Mutating a nanobody against a Hoeflea DUF1737 protein

The target was a DUF1737 domain-containing protein from Hoeflea.

Target sequence: MKLYRFLTGPDDSAFCHKVSLALSKGWQLHGSPSLSFNAATGLMHCGQAVTKEVEGKAYDPDMKLGDQ

Starting nanobody, numbered sequentially along the chain: QVQLVESGGGLVQAGGSLRLACIASGRTFTIDAIAWFRQAPGKEREFVAAIRWYAGSTYYGESVKGRFTISRDNAKNTVYLQMNRLKPEDTAVYFCAAYEGGGYYTSRDKLYDFWGQGTQVTVSS

All structures and verdicts on binding here came from computation, and none was checked by experiment.

The first mutant combined p.Phe29Leu and p.Leu111Val. In the binder's CDR1, Phe29 had rested against target helix residues Ala14, His17, Lys18 and Leu21, while Leu111 in CDR3 lay against target Asp62. Predicted affinity was lower, so the start remained the working design. Val111 still reached Asp62, but Leu29 only grazed the helix, suggesting that it covered this patch less well than a flat ring.

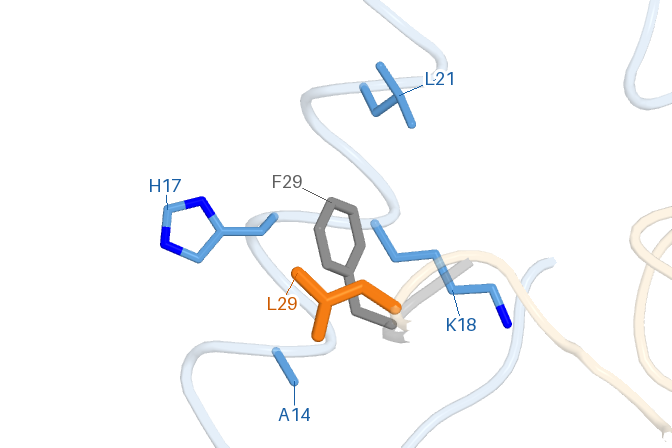
The p.Phe29Leu site with target Ala14, His17, Lys18 and Leu21, showing the old side chain in gray, the new in orange and target residues in blue. Each close-up shows one of several predicted models, with close polar atoms joined by dashes; the description keeps to bonds found in a majority of the models.

The mutation p.Arg108Leu replaced a CDR3 arginine that formed a salt bridge with target Asp62 and a hydrogen bond to the backbone of Pro61. It was predicted to impair binding severely. Leu108 made no lasting contact, probably because a hydrocarbon side chain offers this acidic loop neither charge nor hydrogen bonds.

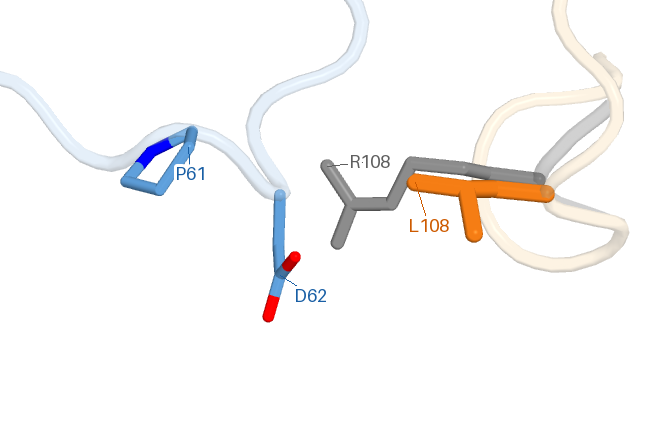
The p.Arg108Leu site with target Pro61 and Asp62.

Next came p.Asp32Glu with p.Leu111Arg. Asp32 in CDR1 had formed a salt bridge with target Lys18, and Leu111 had touched target Asp62. The pair was predicted to improve binding and became the working design. Glu32, one methylene longer, kept the bridge, reached target Leu7 and Thr8, and hydrogen-bonded to both the side chain and backbone of Thr8. Arg111 stayed against Asp62 and bonded to the target's Pro61 backbone. Binder Arg108 lost its own bond to Pro61, Lys110 its bridge to Asp62, and Tyr112 its backbone bond to target Lys64. The added reach of Glu32 plausibly helped, but neither mutation was tested alone.

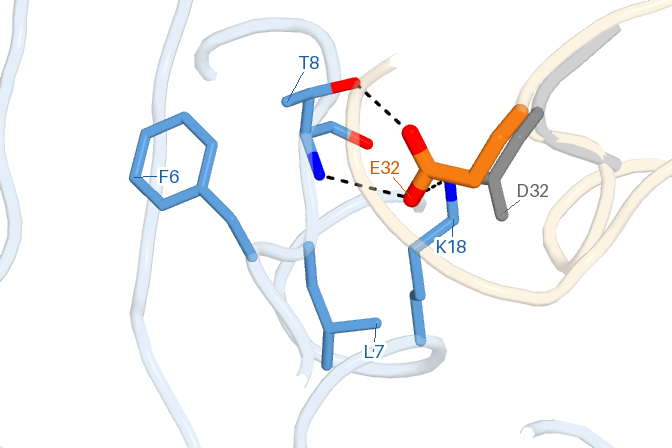
The p.Asp32Glu site with target Phe6, Leu7, Thr8 and Lys18.

On this background, p.Phe29Val replaced the ring lying across the target helix. The change was predicted to be damaging and was dropped. Val29 touched only target Ala14 and Lys18, giving up His17 and Leu21, and binder Gly101 lost a backbone hydrogen bond to target Arg5. Binder Arg27 settled against Leu21 but approached the like-charged target Lys25. Again, a smaller side chain seemed unable to span the patch.

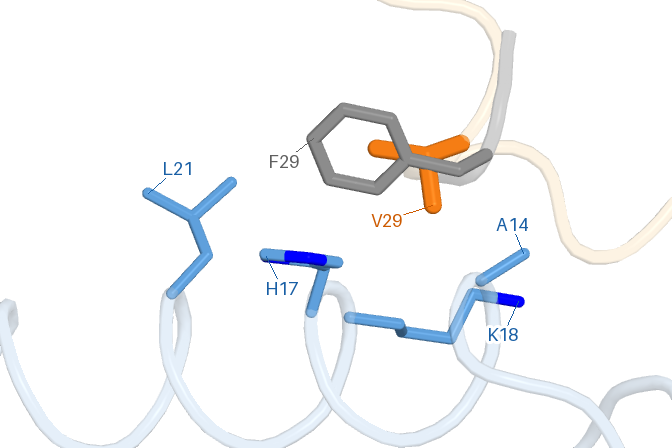
The p.Phe29Val site with target Ala14, His17, Lys18 and Leu21.

Another mutant carried p.Ile31Val, p.Lys110Val, p.Tyr112Phe and p.Asp113Ser. The backbone of Ile31 had bonded to target Lys18. In CDR3, Lys110 had leaned on target Asp62, Tyr112 had brushed Lys64, and Asp113 had sat near the similarly charged Asp67. Predicted affinity was far lower, and the nanobody could not be placed reliably. Removing a positive charge beside Asp62 may have contributed, but the mutations could not be separated.

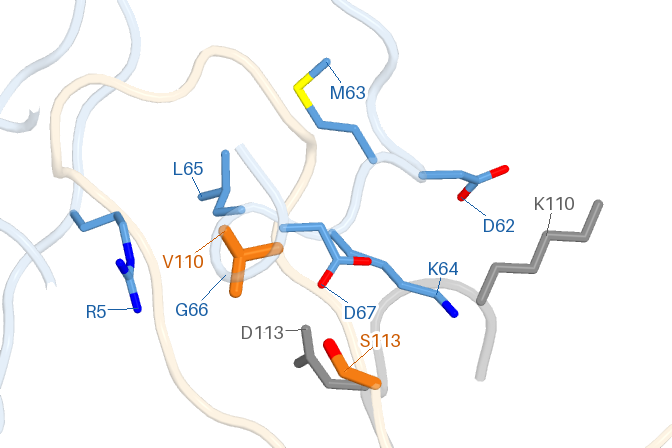
The p.Asp113Ser and p.Lys110Val sites, laid onto the earlier pose, with target Arg5 and Asp62 through Asp67.

The pair p.Tyr54Asn and p.Tyr112Asn exchanged two rings for small amides. Tyr54 in CDR2 had covered target Gly9 and Pro10, whereas Tyr112 only skimmed target Lys64. This was predicted to be highly damaging, and no dependable complex emerged. Aromatic rings pack well against proline and glycine, making Tyr54 the likelier loss, though not a proven one.

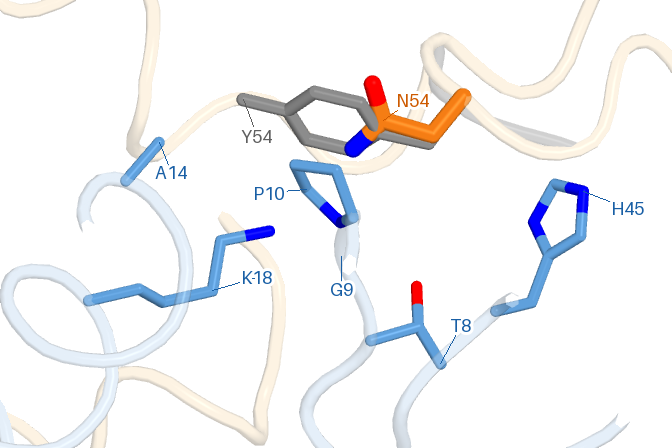
The p.Tyr54Asn site, laid onto the earlier pose, with target residues including Gly9, Pro10 and His45.

The mutations p.Arg27Leu, p.Glu100Asp, p.Gly103Tyr and p.Asp113Glu were then made together. Arg27 in CDR1 had grazed target Leu21. In CDR3, the backbones of Glu100 and Gly103 had bonded to target Arg5 and Phe6 respectively, and Asp113 lay near target Asp67. The set was predicted to impair binding greatly, leaving the binding mode uncertain. A tyrosine might have crowded the close backbone pairing at Gly103, but no single cause was established.

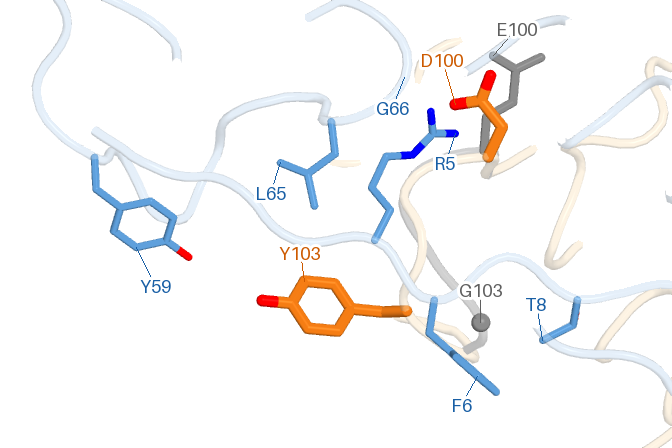
The p.Gly103Tyr and p.Glu100Asp sites, laid onto the earlier pose, with target residues including Arg5, Phe6 and Thr8.

With p.Gly102Ala, a methyl group was added to a CDR3 residue that lightly touched target Phe6. Predicted affinity fell sharply. Ala102 contacted target Arg5 and binder Tyr112 regained its bond to target Lys64, but binder Gly101 lost its bond to Arg5 and Glu32 left target Leu7. The loop probably needed the tight fit or backbone freedom that glycine allows.

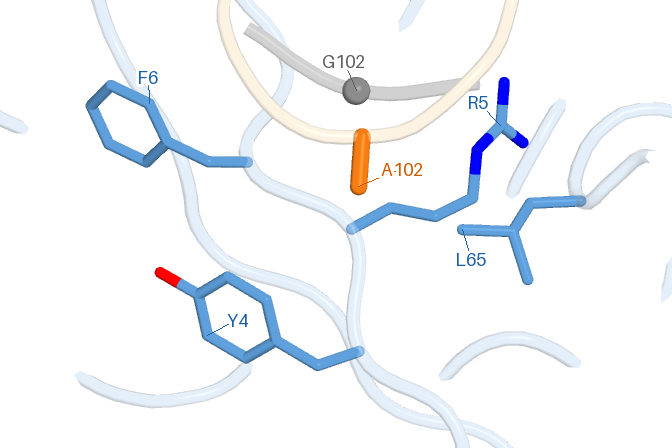
The p.Gly102Ala site with target Tyr4, Arg5, Phe6 and Leu65.

Two histidines entered through p.Tyr54His and p.Gly103His, replacing the ring over target Gly9 and Pro10 and the glycine paired with the target's Phe6 backbone. The mutant was predicted to be very damaging. Yet both histidines kept those contacts, His54 also reached target His45, and His103 nestled against Phe6. The contacts did not explain the decline.

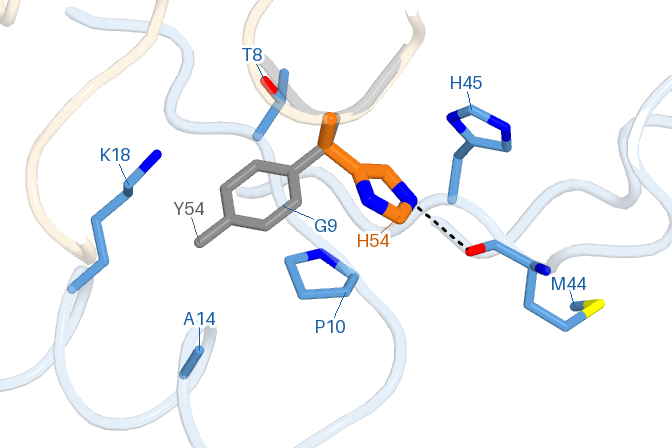
The p.Tyr54His site with target residues including Gly9, Pro10 and His45.

The following mutant joined p.Ala55Asn to p.Glu100Tyr. Ala55 in CDR2 had brushed target His45, and Glu100 had bonded through its backbone to target Arg5. Here predicted affinity was lower. Asn55 only skimmed target Thr41 and His45, and Tyr100 retained the backbone bond. Losing a negative charge near Arg5 could have mattered, but the contacts gave no clear cause.

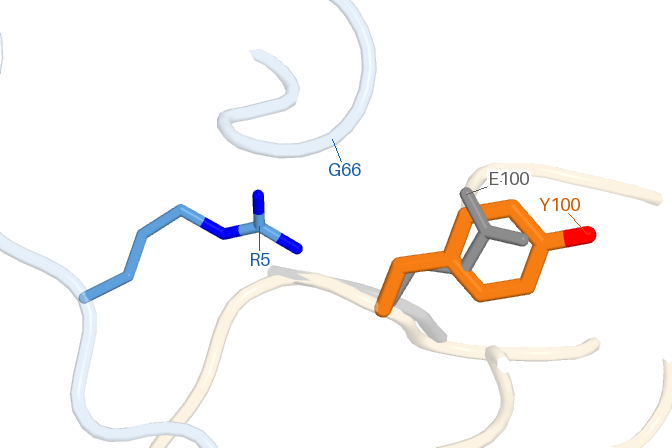
The p.Glu100Tyr site with target Arg5 and Gly66.

At the far end of CDR3, p.Tyr112His and p.Asp113Gly altered the residues that grazed target Lys64 and neighboured target Asp67. They were predicted to impair binding badly, and the model found no convincing placement. Removing the like charge was therefore not enough in this pairing. The sparse original contacts did not account for the loss, which may have involved loop shape.

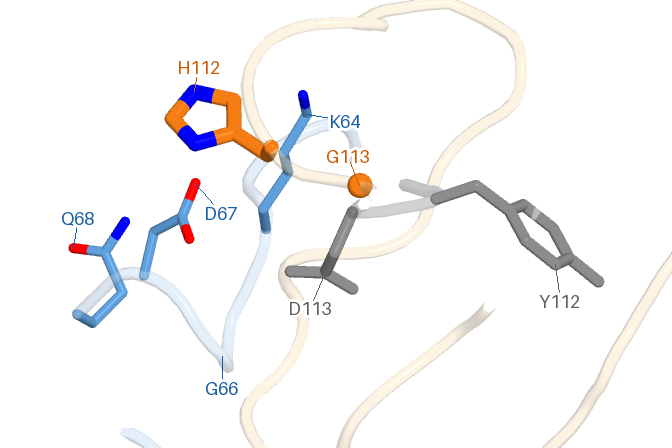
The p.Asp113Gly and p.Tyr112His sites, laid onto the earlier pose, with target Lys64, Gly66, Asp67 and Gln68.

A further mutant held p.Arg27Thr, p.Phe29Leu, p.Gly102Tyr and p.Arg111Leu. Arg27 and Phe29 had met the target helix, Gly102 had skimmed target Phe6, and Arg111 had engaged target Pro61 and Asp62. Predicted affinity was much lower, with no trustworthy arrangement of the two proteins. Since even alanine had been costly at binder position 102, tyrosine there was a strong suspect, though all four mutations could have contributed.

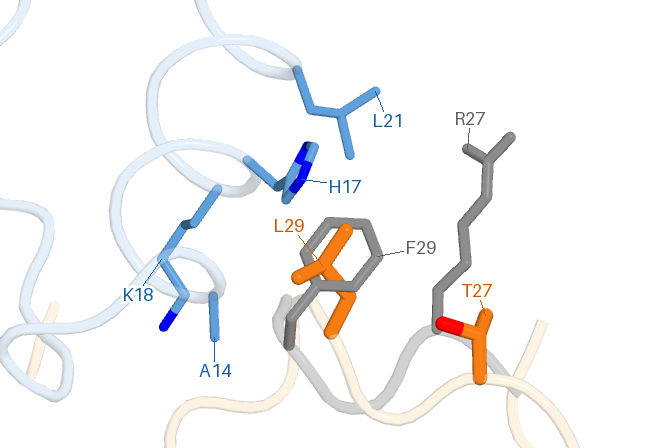
The p.Phe29Leu and p.Arg27Thr sites with target Ala14, His17, Lys18 and Leu21.

Then p.Phe29Tyr, p.Gly102Glu, p.Arg108Phe and p.Arg111His were combined. They changed the ring on the target helix, the glycine by target Phe6, and both arginines at target Asp62. The combination was predicted to be severely damaging, and its docking was unresolved. It altered two positions already shown to be sensitive, 102 and 108, so it said little about Tyr29 itself.

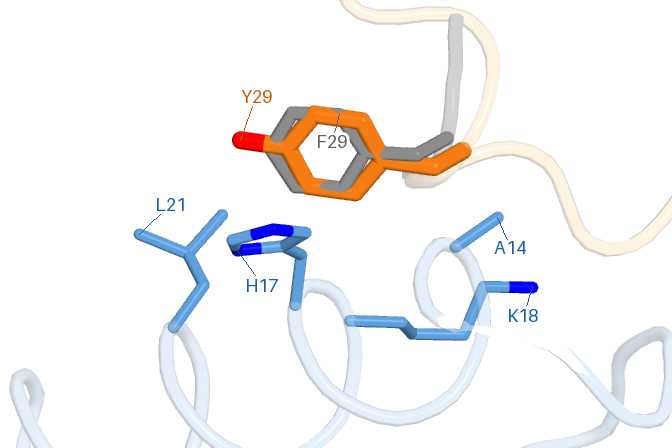
The p.Phe29Tyr site with target Ala14, His17, Lys18 and Leu21.

The single mutation p.Asp113Glu lengthened the acidic side chain near target Asp67. It was predicted to be advantageous and joined the working design. Glu113 lay against target Lys64 and Gly66 and hydrogen-bonded to the Gly66 backbone. The extra methylene apparently carried the same charge away from a repulsive spot and within reach of a partner. Its earlier appearance alongside three other mutations had concealed this benefit.

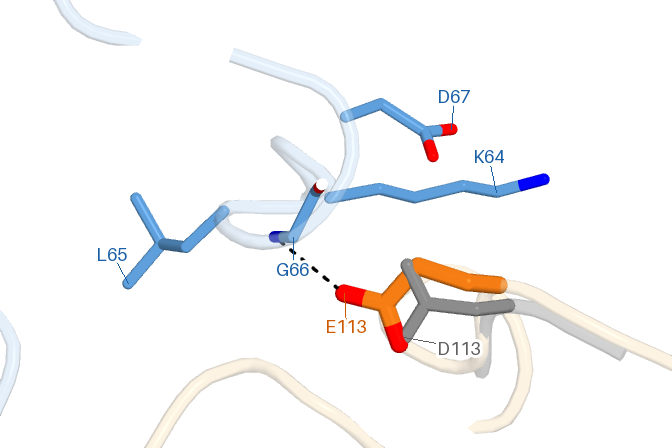
The p.Asp113Glu site with target Lys64, Leu65, Gly66 and Asp67.

With p.Gly102Phe, an aromatic ring replaced the glycine that brushed target Phe6. This was predicted to impair binding drastically, and no reliable complex was obtained. Both a small and a large side chain had now been costly on their own, supporting the inference that this position needed glycine.

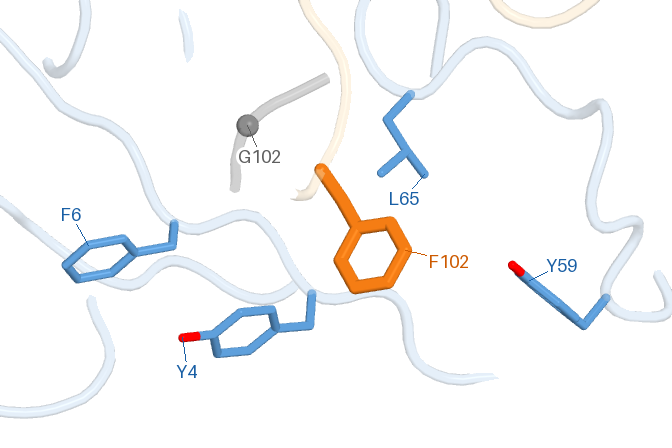
The p.Gly102Phe site with target Tyr4, Phe6, Tyr59 and Leu65.

Another set comprised p.Ile31Tyr, p.Tyr54Trp, p.Arg111Ser and p.Glu113Asp. The old residues had contacted, in order, target Lys18, Gly9 and Pro10, Pro61 and Asp62, and Lys64 and Gly66. Predicted affinity went down. Tyr31 and Trp54 preserved their predecessors' contacts, and Ser111 still bonded to Pro61 but left Asp62. Asp113 lost its partners and again sat near target Asp67. Undoing the previous gain probably explained part of the decline.

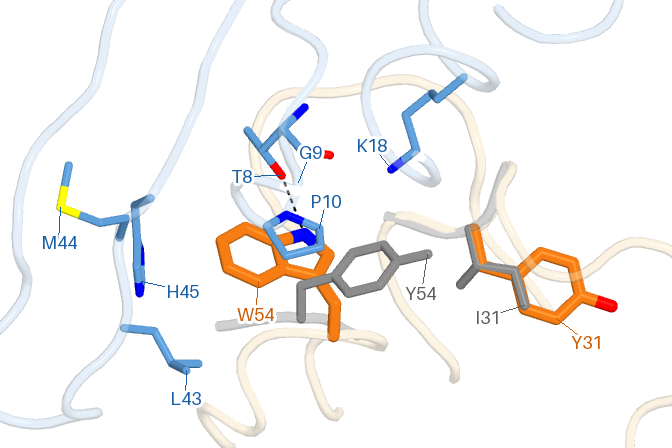
The p.Tyr54Trp and p.Ile31Tyr sites with target residues including Gly9, Pro10, Lys18 and His45.

The mutations p.Glu100Trp and p.Gly101Glu changed adjacent CDR3 residues whose backbones both bonded to target Arg5. Together they were predicted to be strongly damaging. Trp100 kept its bond, but Glu101 instead met target Lys64 and Leu65 and bonded to the Leu65 backbone. Binder Glu113 lost its hold on target Gly66, and Glu32 left target Leu7. The new contacts seemed to come at the expense of more useful ones.

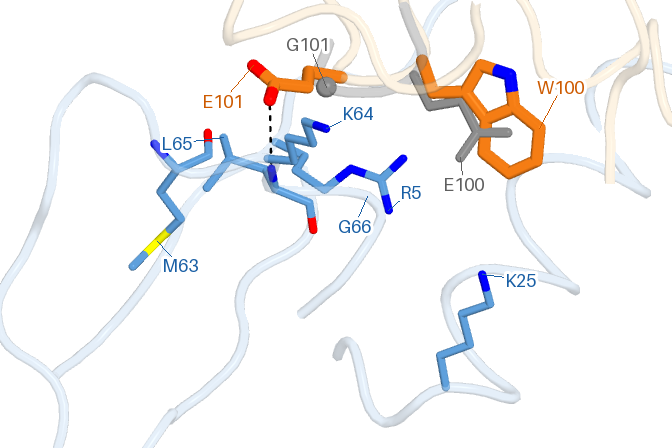
The p.Gly101Glu and p.Glu100Trp sites with target residues including Arg5, Lys64, Leu65 and Gly66.

The next mutant brought together p.Arg27Lys, p.Thr30Ser, p.Ala55Gly and p.Tyr105Trp. Arg27 had rested on target Leu21, Thr30 had grazed Lys18 and Leu21, Ala55 had brushed His45, and Tyr105 had no stable target contact. Predicted affinity was higher, and all four were kept. Lys27, Ser30 and Trp105 behaved like their predecessors, Gly55 also skimmed target Leu43, and binder Glu113 gained contact with target Asp67. These small shifts did not explain the improvement or single out a mutation.

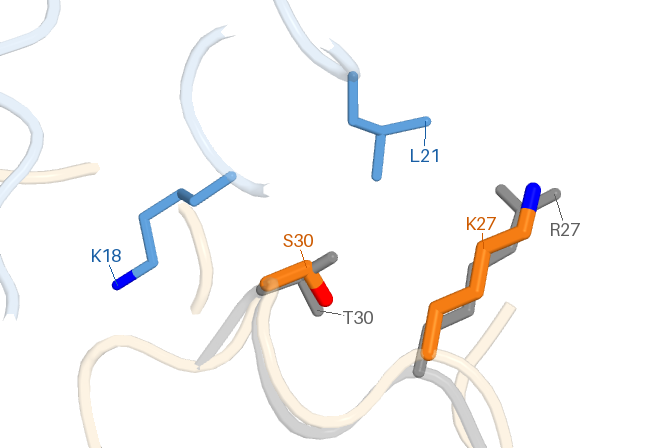
The p.Thr30Ser and p.Arg27Lys sites with target Lys18 and Leu21.

This mutant was the best design overall, with a confidently modelled interface and much higher predicted affinity than the start. It carried p.Arg27Lys, p.Thr30Ser, p.Asp32Glu, p.Ala55Gly, p.Tyr105Trp, p.Leu111Arg and p.Asp113Glu.

Final sequence: QVQLVESGGGLVQAGGSLRLACIASGKTFSIEAIAWFRQAPGKEREFVAAIRWYGGSTYYGESVKGRFTISRDNAKNTVYLQMNRLKPEDTAVYFCAAYEGGGYWTSRDKRYEFWGQGTQVTVSS

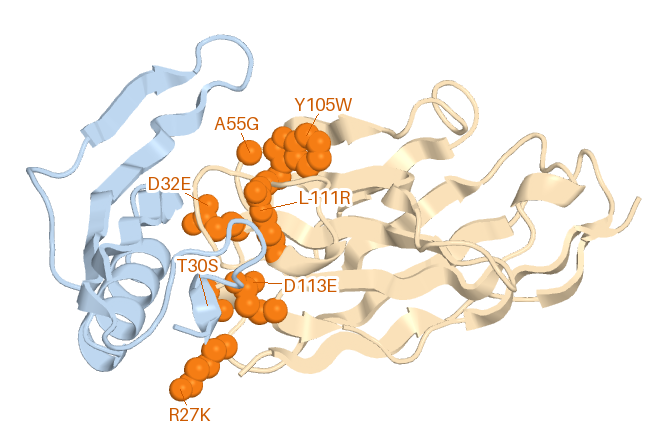
The whole final complex, with the target pale blue, the binder pale orange and side chains that differ from the start as orange spheres.

Against this target, the predictions favored a broad hydrophobic side chain, Phe29, across the target helix from Ala14 to Leu21, with binder Glu32 linking target Lys18 to Thr8. Binder Arg52 and Tyr104 also met Thr8, though neither was varied. Binder Tyr54 covered target Gly9 and Pro10, and in the final model Leu43 through His45 as well. No mutant that replaced it did better, although each carried other changes.

Along the target strand at Arg5 and Phe6, the predictions favored backbone hydrogen bonds from binder Glu100, Gly101 and Gly103, with glycine kept at 101 to 103 and most clearly at 102. They also favored positive side chains around target Asp62, above all Arg108, accompanied by Lys110 and Arg111, and a glutamate at binder position 113 long enough to reach the target's Gly66 backbone. The changes they argued against were shrinking Phe29, adding side chains to the glycine run, removing the charge at 108 and shortening Glu113 to aspartate.